Biochemist: The target is the DUF2188 domain-containing protein from Psychrobacter, possibly one domain of it: MNTKLSGNDLTLAMLERGDEQVWCAVSHKSAEHAMETIINVSSDFIMHIVAFEDGHFLCKEGGRWKYAIPIKKAELTQEEVGL
The starting binder is an antibody Fv, heavy chain (HC) and light chain (LC), each numbered sequentially: VH: QVQLQQSGADLVRPGASVKLSCTASGFTITNNELHWVKQRPEQGLEWIGRIFPLLGSTKYAPKFQDKATLTADTSSNTAYLQLSSLTSEDTAVYYCGRGPMPRSWGQGTTLTVSS VL: DIVMTQSQKLMSTSVGDRVSITCKASQIIDTLVAWYQQKPGQSPKPLIYLASNRHTGVPDRFTGSGSGTDFTLTINNVQSDDLADYFCLQIRYTPRTFGAGTKLELK

Predicted structure:
């Protein structure tokens, strides 16, 4: 079955394939809240997920989160900033 | 390539302790969750617990809480399962595994507890 | 503890058949189920993760389905190499628990 993975399932699949950590937006409430938190608040809700236990993601920073949505880092180019 | 190499078969007497090893290659155990599983023919597979060395954390199934101790030596890239106060019920094959739904498994270590 | 029930301990089949191996959880566990194949004297081999996703290198004839409490591993076009024990694992709750296994044999 070729199912597109997203959200928590994608984080789990990345750990399963052997990624040592997954950079994620996190939340205790929902995947939507995790993504909104990035947009509206500081990087305090971006965590490096390293494990999964008892329905929660464990992060390198020491906390536990019910929702962890993979994100990727992007660098701005000279063109994108209009120089 | 990812590999987990477990220590060889062991024969021990009741009441003793044993320390089984699981050495990783192709990845570092520091940043990986490692699980231990017991298998007996009539009782099937039982999850013993897991260790995550980076966080210094362990978790055990309740029935193994007083039986098993999980440790890791990151300098040798080796995880250990120590079993104490051995009885015939501890005769089993023991596996280590990497990942949340373990994808990589060691070859197993057969432990026989016999008087 | 979550009980993972595989109601069929032994299934007899023929090469080319379709077989379905079931696993039922005693509580809702969403899709947090894996399936493993094990042959005598060998360590478990991963087949399916997250209920329905094949691991790399697993033939297309293996499919997983289900969510909630009822899960199925289906083997299409059974081959002699598929004769093994099959068991499920749930990871939603601690302690993690395995099904007792289903042995697949030829008629």
């Amino acid at each position: 079955m070729n199912t597109k993975l997203s959200g928590n399932d994608l984080t789990l699949a990345m750990l399963e394939r052997g990624d040592e950590q997954v950079w994620c937006a996190v939340s205790h409430k929902s995947a939507e809240h995790a993504m909104e938190t990035i947009i509206n608040v500081s990087s305090d809700f971006i965590m490096h997920i390293v494990a999964f236990e008892d329905g929660h993601f464990l992060c390198k920073e020491g906390g536990r989160w019910k929702y962890a949505i993979p994100i990727k880092k992007a660098e701005l180019t000279q063109e994108e900033v209009g120089l | 390539q990812v590999q987990l190499q477990q220590s060889g078969a062991d024969l021990v007497r009741p009441g003793a302790s044993v320390k089984l090893s699981c050495t990783a290659s192709g990845f570092t155990i520091t940043n990986n969750e490692l699980h231990w599983v017991k298998q007996r023919p009539e009782q099937g597979l039982e999850w013993i617990g897991r260790i995550f060395p980076l966080l210094g954390s362990t978790k055990y199934a309740p029935k193994f809480q007083d039986k098993a101790t999980l440790t890791a030596d990151t300098s040798s890239n080796t995880a250990y399962l120590q079993l104490s106060s051995l009885t015939s019920e501890d005769t089993a094959v023991y596996y280590c595994g990497r990942g949340p739904m373990p994808r990589s498994w060691g070859q197993g270590t057969t432990l026989t507890v016999s008087s | 503890d979550i009980v993972m029930t595989q109601s069929q301990k032994l299934m007899s089949t023929s090469v080319g058949d379709r077989v379905s191996i079931t696993c039922k959880a005693s509580q809702i566990i969403d899709t947090l189920v894996a399936w493993y194949q094990q042959k005598p004297g060998q360590s478990p081999k991963p087949l399916i993760y997250l209920a329905s996703n094949r691991h790399t290198g697993v033939p297309d004839r293996f499919t997983g389905s289900g969510s909630g409490t009822d899960f199925t591993l289906t083997i299409n076009n059974v081959q002699s190499d598929d004769l093994a024990d099959y068991f499920c694992l749930q990871i939603r709750y601690t302690p993690r628990t395995f099904g007792a296994g289903t042995k697949l044999e030829l008629k």
No measured affinity stands behind anything said here; the structures and the outcomes are all computed. Trial 1 is HC L54Q/T58I, two swaps in CDR-H2. What do the old residues touch, and how does the pair fare?

Structural biologist: HC Leu54 rests against the target's Lys60, while HC Thr58 has no steady target contact. The pair comes out ahead in the prediction and becomes the reference. Gln54 now only grazes Lys60, and Ile58 still touches nothing steadily. The contacts don't explain the gain, and the two swaps can't be separated.

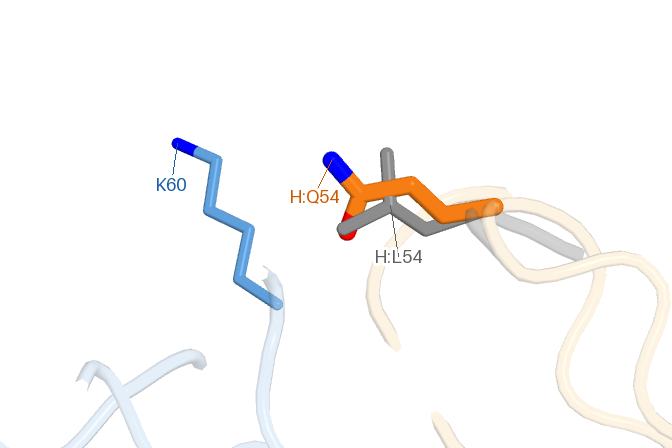
HC L54Q beside target Lys60, with the old side chain in gray, the new one in orange and the target in blue. Only one of the repeated predictions is pictured each time, with dashes for its possible hydrogen bonds; only those that persist from model to model count as bonds in the text.

Biochemist: Trial 2 is HC P100R in CDR-H3 with LC L50I in CDR-L2.

Structural biologist: HC Pro100 lies against the target's Leu12, Leu15 and Glu16, and LC Leu50 against Asp9 and Leu12. Predicted binding falls far behind, so the reference stands. The model finds no reliable placement, which leaves no new contacts to read. A long, charged arginine probably sits poorly against two leucines, even with Glu16 nearby, but the pair doesn't isolate it.

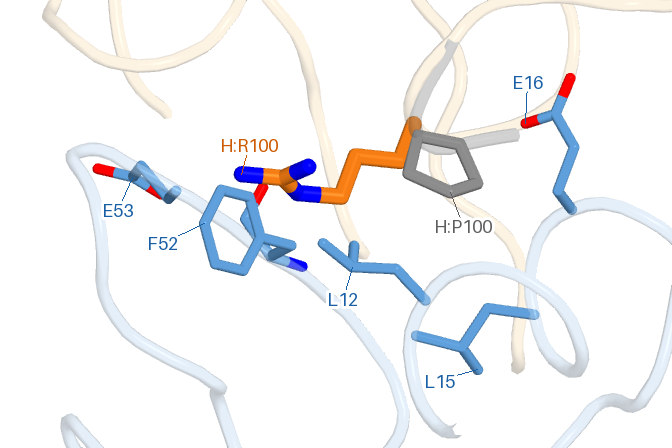
HC P100R laid onto the earlier design's pose, near target Leu12, Leu15, Glu16, Phe52 and Glu53.

Biochemist: Trial 3 is HC N31S in CDR-H1 with LC L32F in CDR-L1.

Structural biologist: HC Asn31 rests against the target's Glu20, and LC Leu32 against Phe52. Here too the prediction is far behind the reference, which is kept, and the modelled complex is too uncertain to give contacts. Phenylalanine is bulkier than leucine and may not fit, though the serine could equally be at fault.

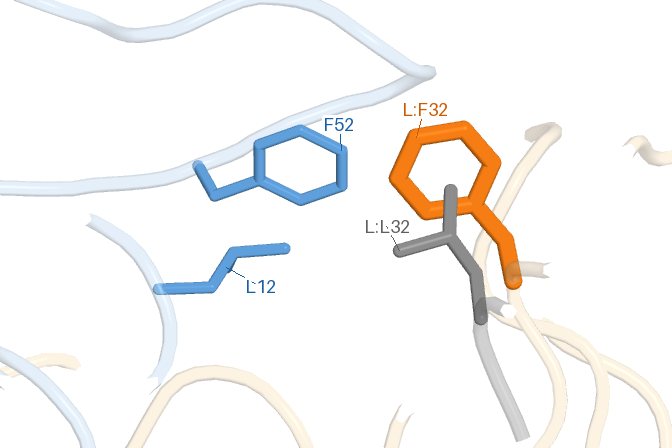
LC L32F near target Leu12 and Phe52.

Biochemist: Trial 4 returns to that light-chain position with L32V, alongside LC R54H in CDR-L2.

Structural biologist: Leu32 still covers the target's Phe52, and Arg54 just brushes Met1. This pair comes out behind in the prediction, though not drastically, and isn't kept. Val32 only skims Leu12 and Phe52, and His54 skims Asn2. The smaller valine probably covers less of Phe52, with the histidine's share unknown.

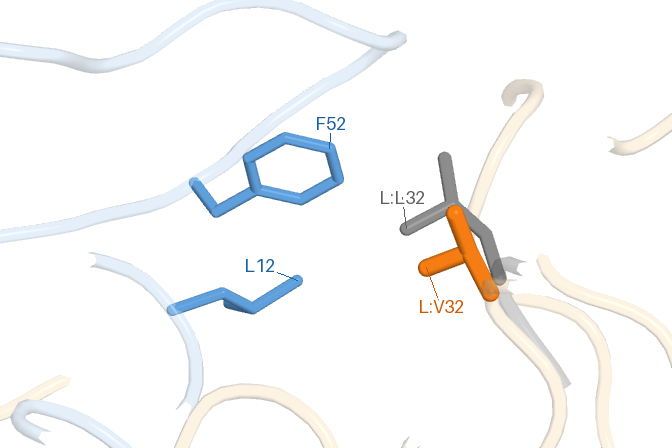
LC L32V near target Leu12 and Phe52.

Biochemist: Trial 5 is LC L50M/N53R, both in CDR-L2.

Structural biologist: Leu50 sits on the target's Asp9 and Leu12, and Asn53 on Asn2 and Leu5. The outcome is behind in the prediction, and the reference stays. Yet Met50 keeps both its contacts and adds Ala13, while the Arg53 side chain hydrogen-bonds to the backbone of Thr3 and leans on Leu5. Elsewhere, LC His55 loses its hydrogen bond to Glu16. On balance the contacts don't account for the loss.

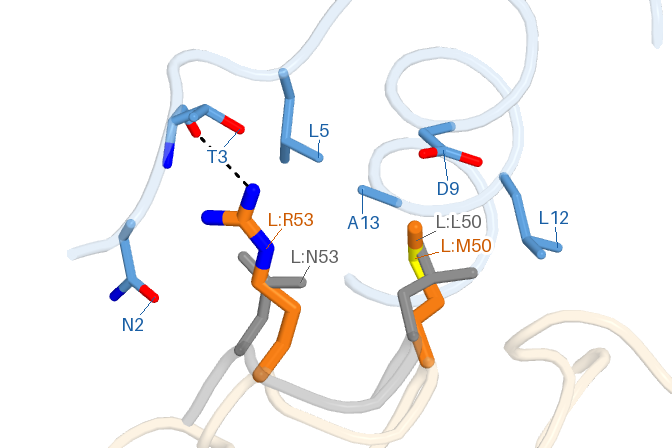
LC L50M/N53R near target Asn2, Thr3, Leu5, Asp9, Leu12 and Ala13.

Biochemist: Trial 6 is HC M101A in CDR-H3 with LC R54Y in CDR-L2.

Structural biologist: The backbone of HC Met101 hydrogen-bonds to the target's Glu16, and LC Arg54 merely brushes Met1. The swaps land far behind in the prediction, and the reference is unchanged. No trustworthy pose emerges. Alanine still has a backbone to offer, so the loss of methionine's large greasy side chain may matter, but the tyrosine clouds that reading.

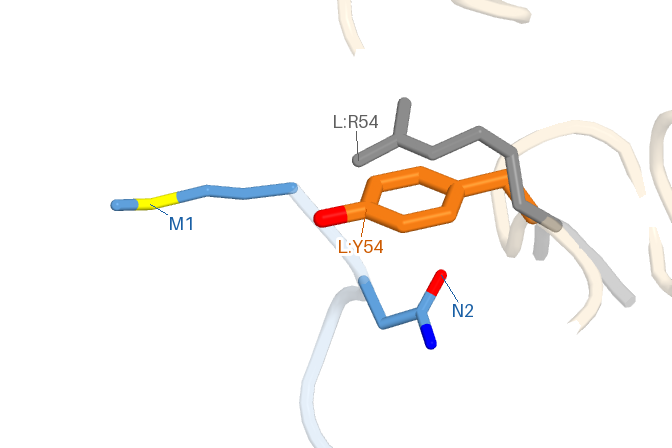
LC R54Y near target Met1 and Asn2.

Biochemist: Trial 7 is HC F52M in CDR-H2 with LC R92Y in CDR-L3.

Structural biologist: HC Phe52 lies on the target's Val50 and Ala51. LC Arg92 pairs backbone to backbone with Gly55 and rests on it, with its positive charge uncomfortably close to Lys66. The prediction puts this pair far behind, so neither swap is carried forward, and the pose can't be trusted. Methionine is greasy but lacks the aromatic ring, a possible cost. Removing the arginine's charge, at least in this company, doesn't rescue the design.

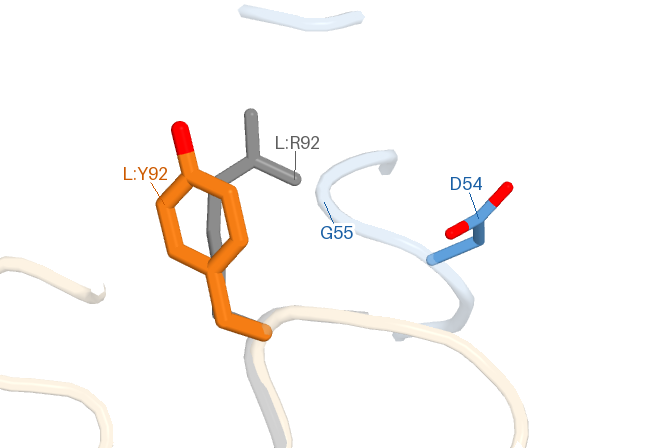
LC R92Y laid onto the earlier design's pose, near target Asp54 and Gly55.

Biochemist: Trial 8 is HC N31G/N32D, neighbors in CDR-H1.

Structural biologist: Both old residues face the target's Glu20: Asn31 rests against it and Asn32 hydrogen-bonds to it. The double swap comes out far behind in the prediction, leaving the reference in place and no dependable contacts. An aspartate facing a glutamate likely brings repulsion, though glycine also strips away a side chain.

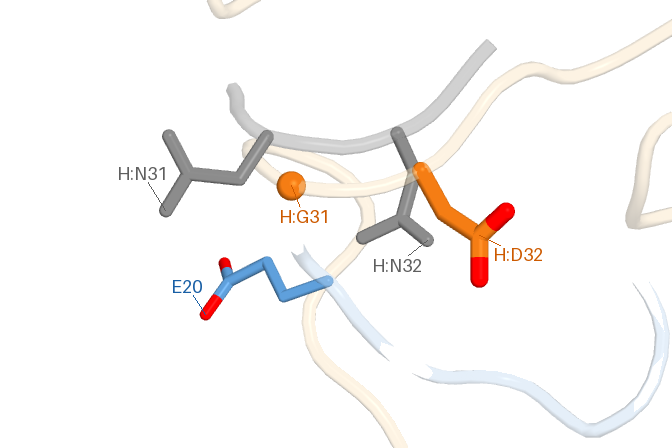
HC N31G/N32D near target Glu20.

Biochemist: Trial 9 is HC N31H with LC H55Y in CDR-L2.

Structural biologist: HC Asn31 still leans on the target's Glu20, and LC His55 both touches Glu16 and hydrogen-bonds to it. Together the swaps come out ahead in the prediction, and both join the reference. His31 keeps its contact with Glu20 and adds a hydrogen bond, while Tyr55 leaves Glu16 for Leu83. Nearby, the HC Arg98 side chain moves its hydrogen bond from the backbone of Gly18 to that of Glu16, and HC Asn32 loses its bond to Glu20. Histidine's ability to bond with an acid and tyrosine's greasy ring against a leucine both plausibly help; the pair doesn't say which matters more.

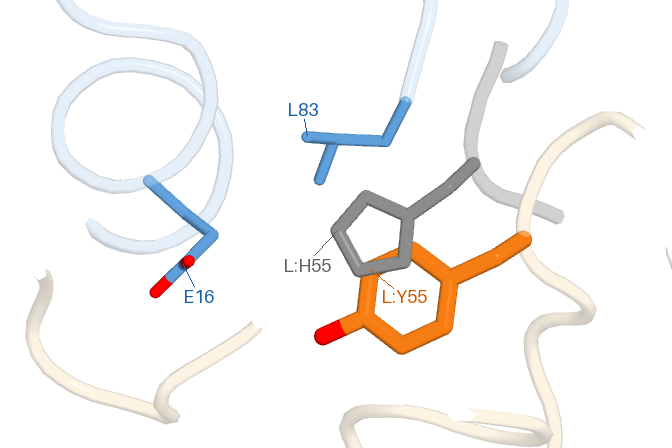
LC H55Y near target Glu16 and Leu83.

Biochemist: Trial 10 is HC G99E in CDR-H3 with LC T56S in CDR-L2.

Structural biologist: HC Gly99 barely meets the target's Glu16. LC Thr56 bonds to the backbone of Leu83 twice, through its own backbone and through its side chain. The result is far behind in the prediction, the reference holds, and the pose is unreliable. Serine keeps the hydroxyl, so a second acid beside Glu16 is the likelier problem, though that isn't isolated.

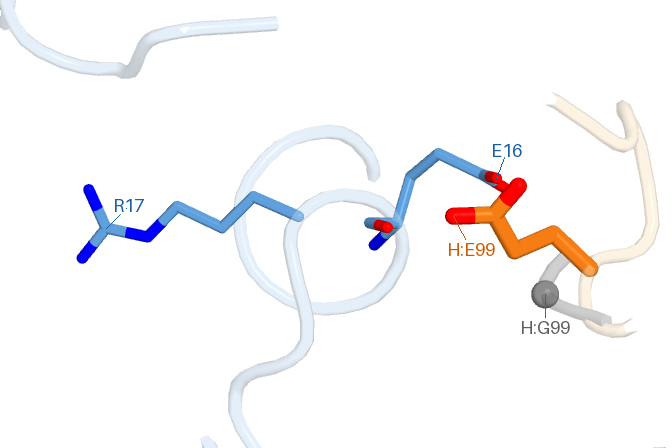
HC G99E laid onto the earlier design's pose, near target Glu16 and Arg17.

Biochemist: Trial 11 is HC R50K in CDR-H2 with HC P100Y in CDR-H3.

Structural biologist: Arg50 forms a salt bridge with the target's Glu53, and Pro100 lies on Leu12, Leu15 and Glu16. Predicted binding drops far behind the reference, which remains, with no firm placement. Lysine keeps the positive charge, so the much larger tyrosine may be what crowds the site, but this trial can't settle it.

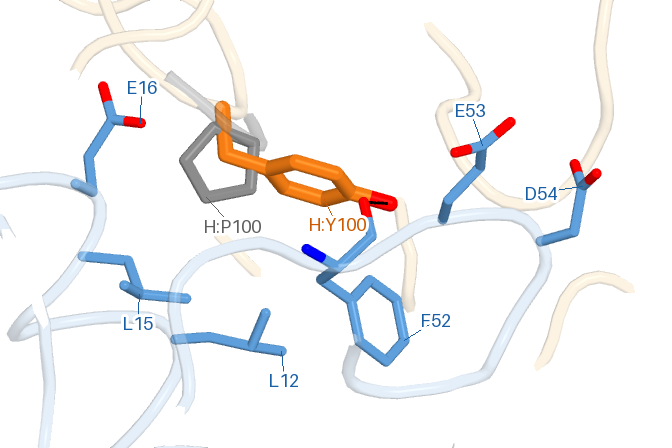
HC P100Y near target Leu12, Leu15, Glu16, Phe52, Glu53 and Asp54.

Biochemist: Trial 12 is HC R50D/M101R.

Structural biologist: Arg50 holds that salt bridge to the target's Glu53. Met101 now lies on Leu12 and Glu16, and its backbone hydrogen-bonds to Glu16. The pair is far behind in the prediction and is dropped, again without a credible pose. Aspartate would turn an attraction to Glu53 into a repulsion, a probable cause, with the arginine's part unresolved.

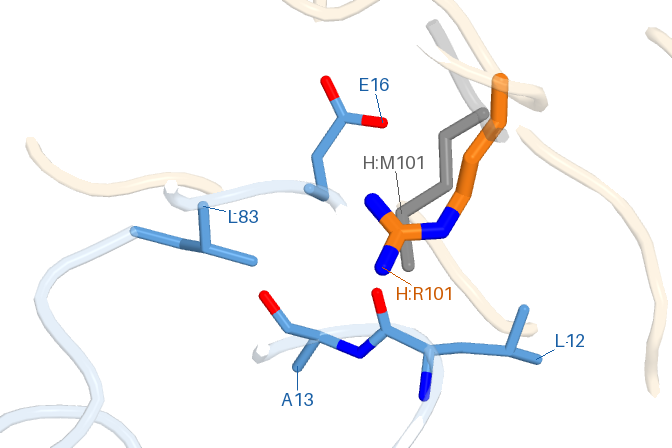
HC M101R laid onto the earlier design's pose, near target Leu12, Ala13, Glu16 and Leu83.

Biochemist: Trial 13 is HC R103L in CDR-H3 with LC L50W in CDR-L2.

Structural biologist: HC Arg103 rests on the target's Glu16 and Leu83, and its backbone hydrogen-bonds to Glu16. LC Leu50 covers Asp9 and Leu12. The swaps come out far behind in the prediction, the reference stays, and the contacts can't be read. Losing a positive charge beside Glu16, or forcing in a bulky tryptophan, could each be responsible.

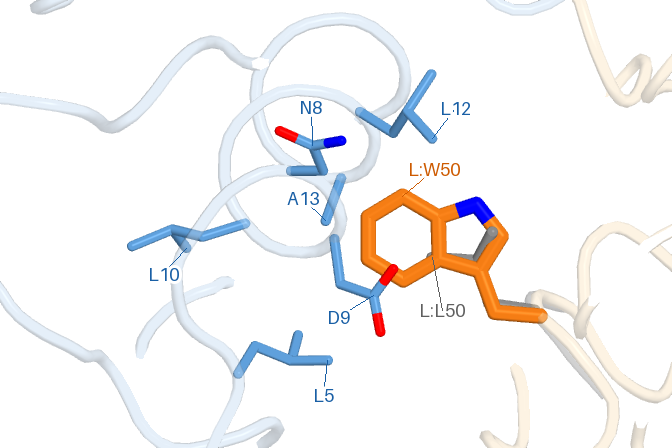
LC L50W laid onto the earlier design's pose, near target Leu5, Asn8, Asp9, Leu10, Leu12 and Ala13.

Biochemist: Trial 14 is LC T31L in CDR-L1 with LC Y49K in the framework.

Structural biologist: Thr31 just grazes the target's Asp9, and Tyr49 rests on Leu83. The pair is behind in the prediction, by a moderate margin, and isn't adopted. Leu31 still grazes Asp9. Lys49 forms a salt bridge with Glu16 and touches Ala13, and HC Arg103 gains a salt bridge to Glu16 as well. But three hydrogen bonds around Glu16 disappear, from HC Arg98, Met101 and Arg103. The new charge pairs probably don't repay that loss.

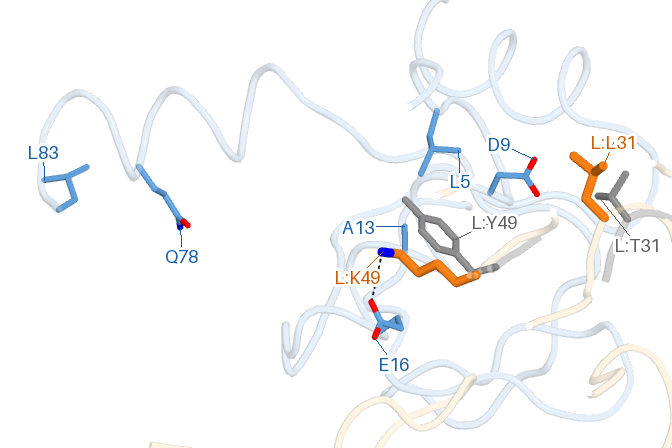
LC T31L/Y49K near target Leu5, Asp9, Ala13, Glu16, Gln78 and Leu83.

Biochemist: Trial 15 is HC L55I in CDR-H2 with LC N53L in CDR-L2.

Structural biologist: HC Leu55 rests on the target's Leu58. In the current reference, LC Asn53 touches Gln78 and hydrogen-bonds to it. This pair comes out far behind in the prediction, and the reference is kept. Ile55 still meets Leu58, but Leu53 turns to Leu5 and gives up Gln78. HC Met101 also loses Leu12, and HC Arg103 loses Leu83. A leucine side chain can't replace asparagine's hydrogen bond, which may explain part of the drop.

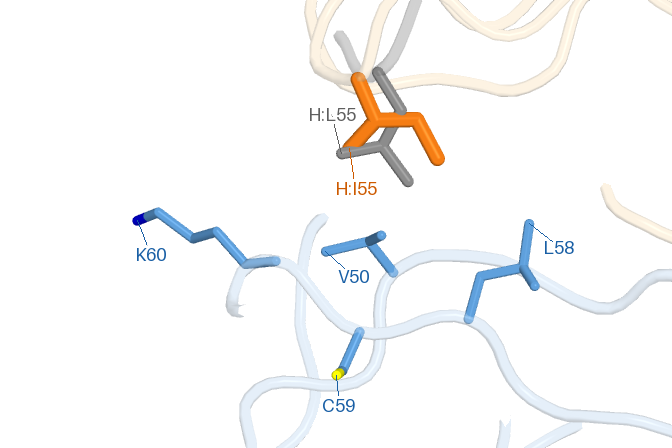
HC L55I near target Val50, Leu58, Cys59 and Lys60.

Biochemist: Trial 16 is HC E33D in CDR-H1 with HC P100I in CDR-H3.

Structural biologist: Glu33 lies against the target's Ala51, and its side chain hydrogen-bonds to the backbone of Phe52. Pro100 covers Leu12, Leu15 and Glu16. The pair comes out ahead in the prediction, so both swaps enter the reference. Asp33 only skims Ala51 and Phe52. Ile100 rests on Leu15, Glu16 and Phe52, and its backbone hydrogen-bonds to Glu16. HC Ser57 also gains a hydrogen bond to Glu53. A greasy isoleucine suits Leu15 and Phe52, which is the likelier source of the gain, given that Asp33 touches less than Glu33 did.

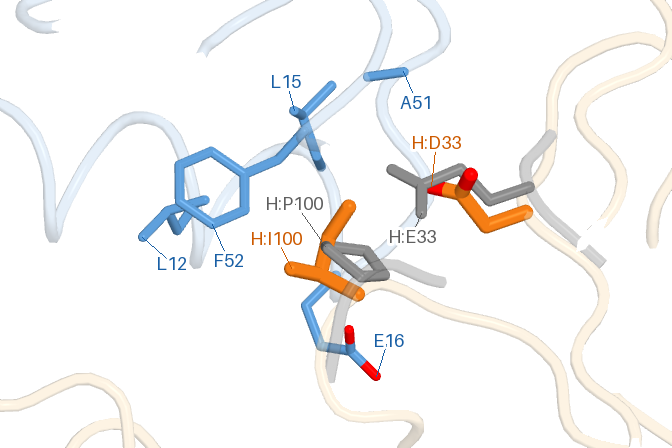
HC E33D/P100I near target Leu12, Leu15, Glu16, Ala51 and Phe52.

Biochemist: Trial 17 is HC Q54L in CDR-H2 with LC I91F in CDR-L3.

Structural biologist: HC Gln54 skims the target's Val50 and Lys60, and LC Ile91 skims Phe52. The outcome is far behind in the prediction, and the reference stands. Leu54 grazes only Val50. Phe91 does settle onto Phe52, but HC Ile100 loses its contact with Glu16, and HC Met101 loses its backbone hydrogen bond there. The larger ring may disturb CDR-H3, though Leu54 could contribute.

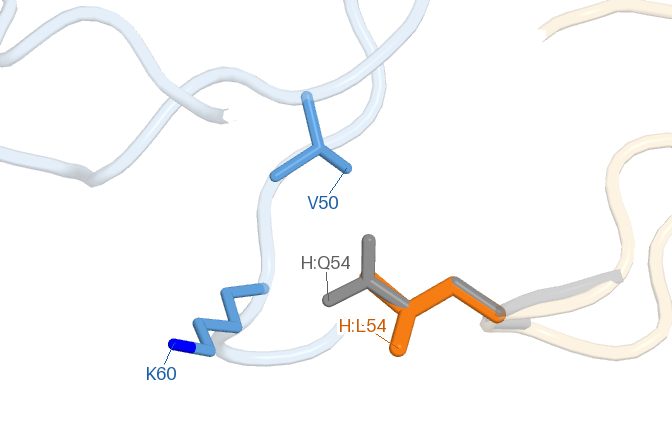
HC Q54L near target Val50 and Lys60.

Biochemist: Which design is the overall best, and what does it carry?

Structural biologist: It is the reference set in trial 16, with HC N31H/E33D/L54Q/T58I/P100I and LC H55Y. It comes out far ahead of the start in the prediction: VH: QVQLQQSGADLVRPGASVKLSCTASGFTITHNDLHWVKQRPEQGLEWIGRIFPQLGSIKYAPKFQDKATLTADTSSNTAYLQLSSLTSEDTAVYYCGRGIMPRSWGQGTTLTVSS VL: DIVMTQSQKLMSTSVGDRVSITCKASQIIDTLVAWYQQKPGQSPKPLIYLASNRYTGVPDRFTGSGSGTDFTLTINNVQSDDLADYFCLQIRYTPRTFGAGTKLELK

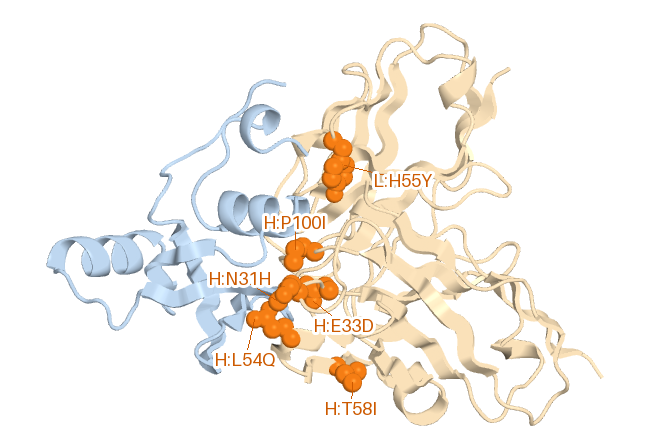
The whole final complex, with the target in pale blue, the binder in pale orange and the side chains that differ from the start as orange spheres.

Biochemist: So what does this target want from a binder?

Structural biologist: The predictions favor matching two features, acidic spots and a greasy surface.

For the acids, positive or hydrogen-bonding groups suit best. HC Arg50 and Lys59 pair with the target's Glu53, HC His31 meets Glu20, and HC Arg98, Met101 and Arg103 gather around Glu16. Adding an acid near these glutamates is best avoided: HC N32D, G99E and R50D all sit in pairs that fall far behind, though none was tried alone.

For the greasy surface, size matters as well as character. HC position 100 favors a mid-sized greasy residue: isoleucine is in a winning pair, while arginine and tyrosine are in losing ones. HC Phe52 and Leu55 cover Val50, Ala51 and Leu58. LC Leu32 serves Phe52, and LC Leu50 serves Asp9 and Leu12; every replacement tried at either position belongs to a pair that comes out behind. LC Tyr49 and Tyr55 suit Leu83.

At the edges, the predictions favor keeping LC Asn53 for Gln78, LC Thr56 for the backbone of Leu83, and LC Arg92 and Thr94 around Gly55 and Asp54. HC position 54 seems to prefer glutamine to leucine, since the swap gains in one direction and loses in the other, but each time with a partner. Because every trial paired two swaps, these are leanings to test one at a time.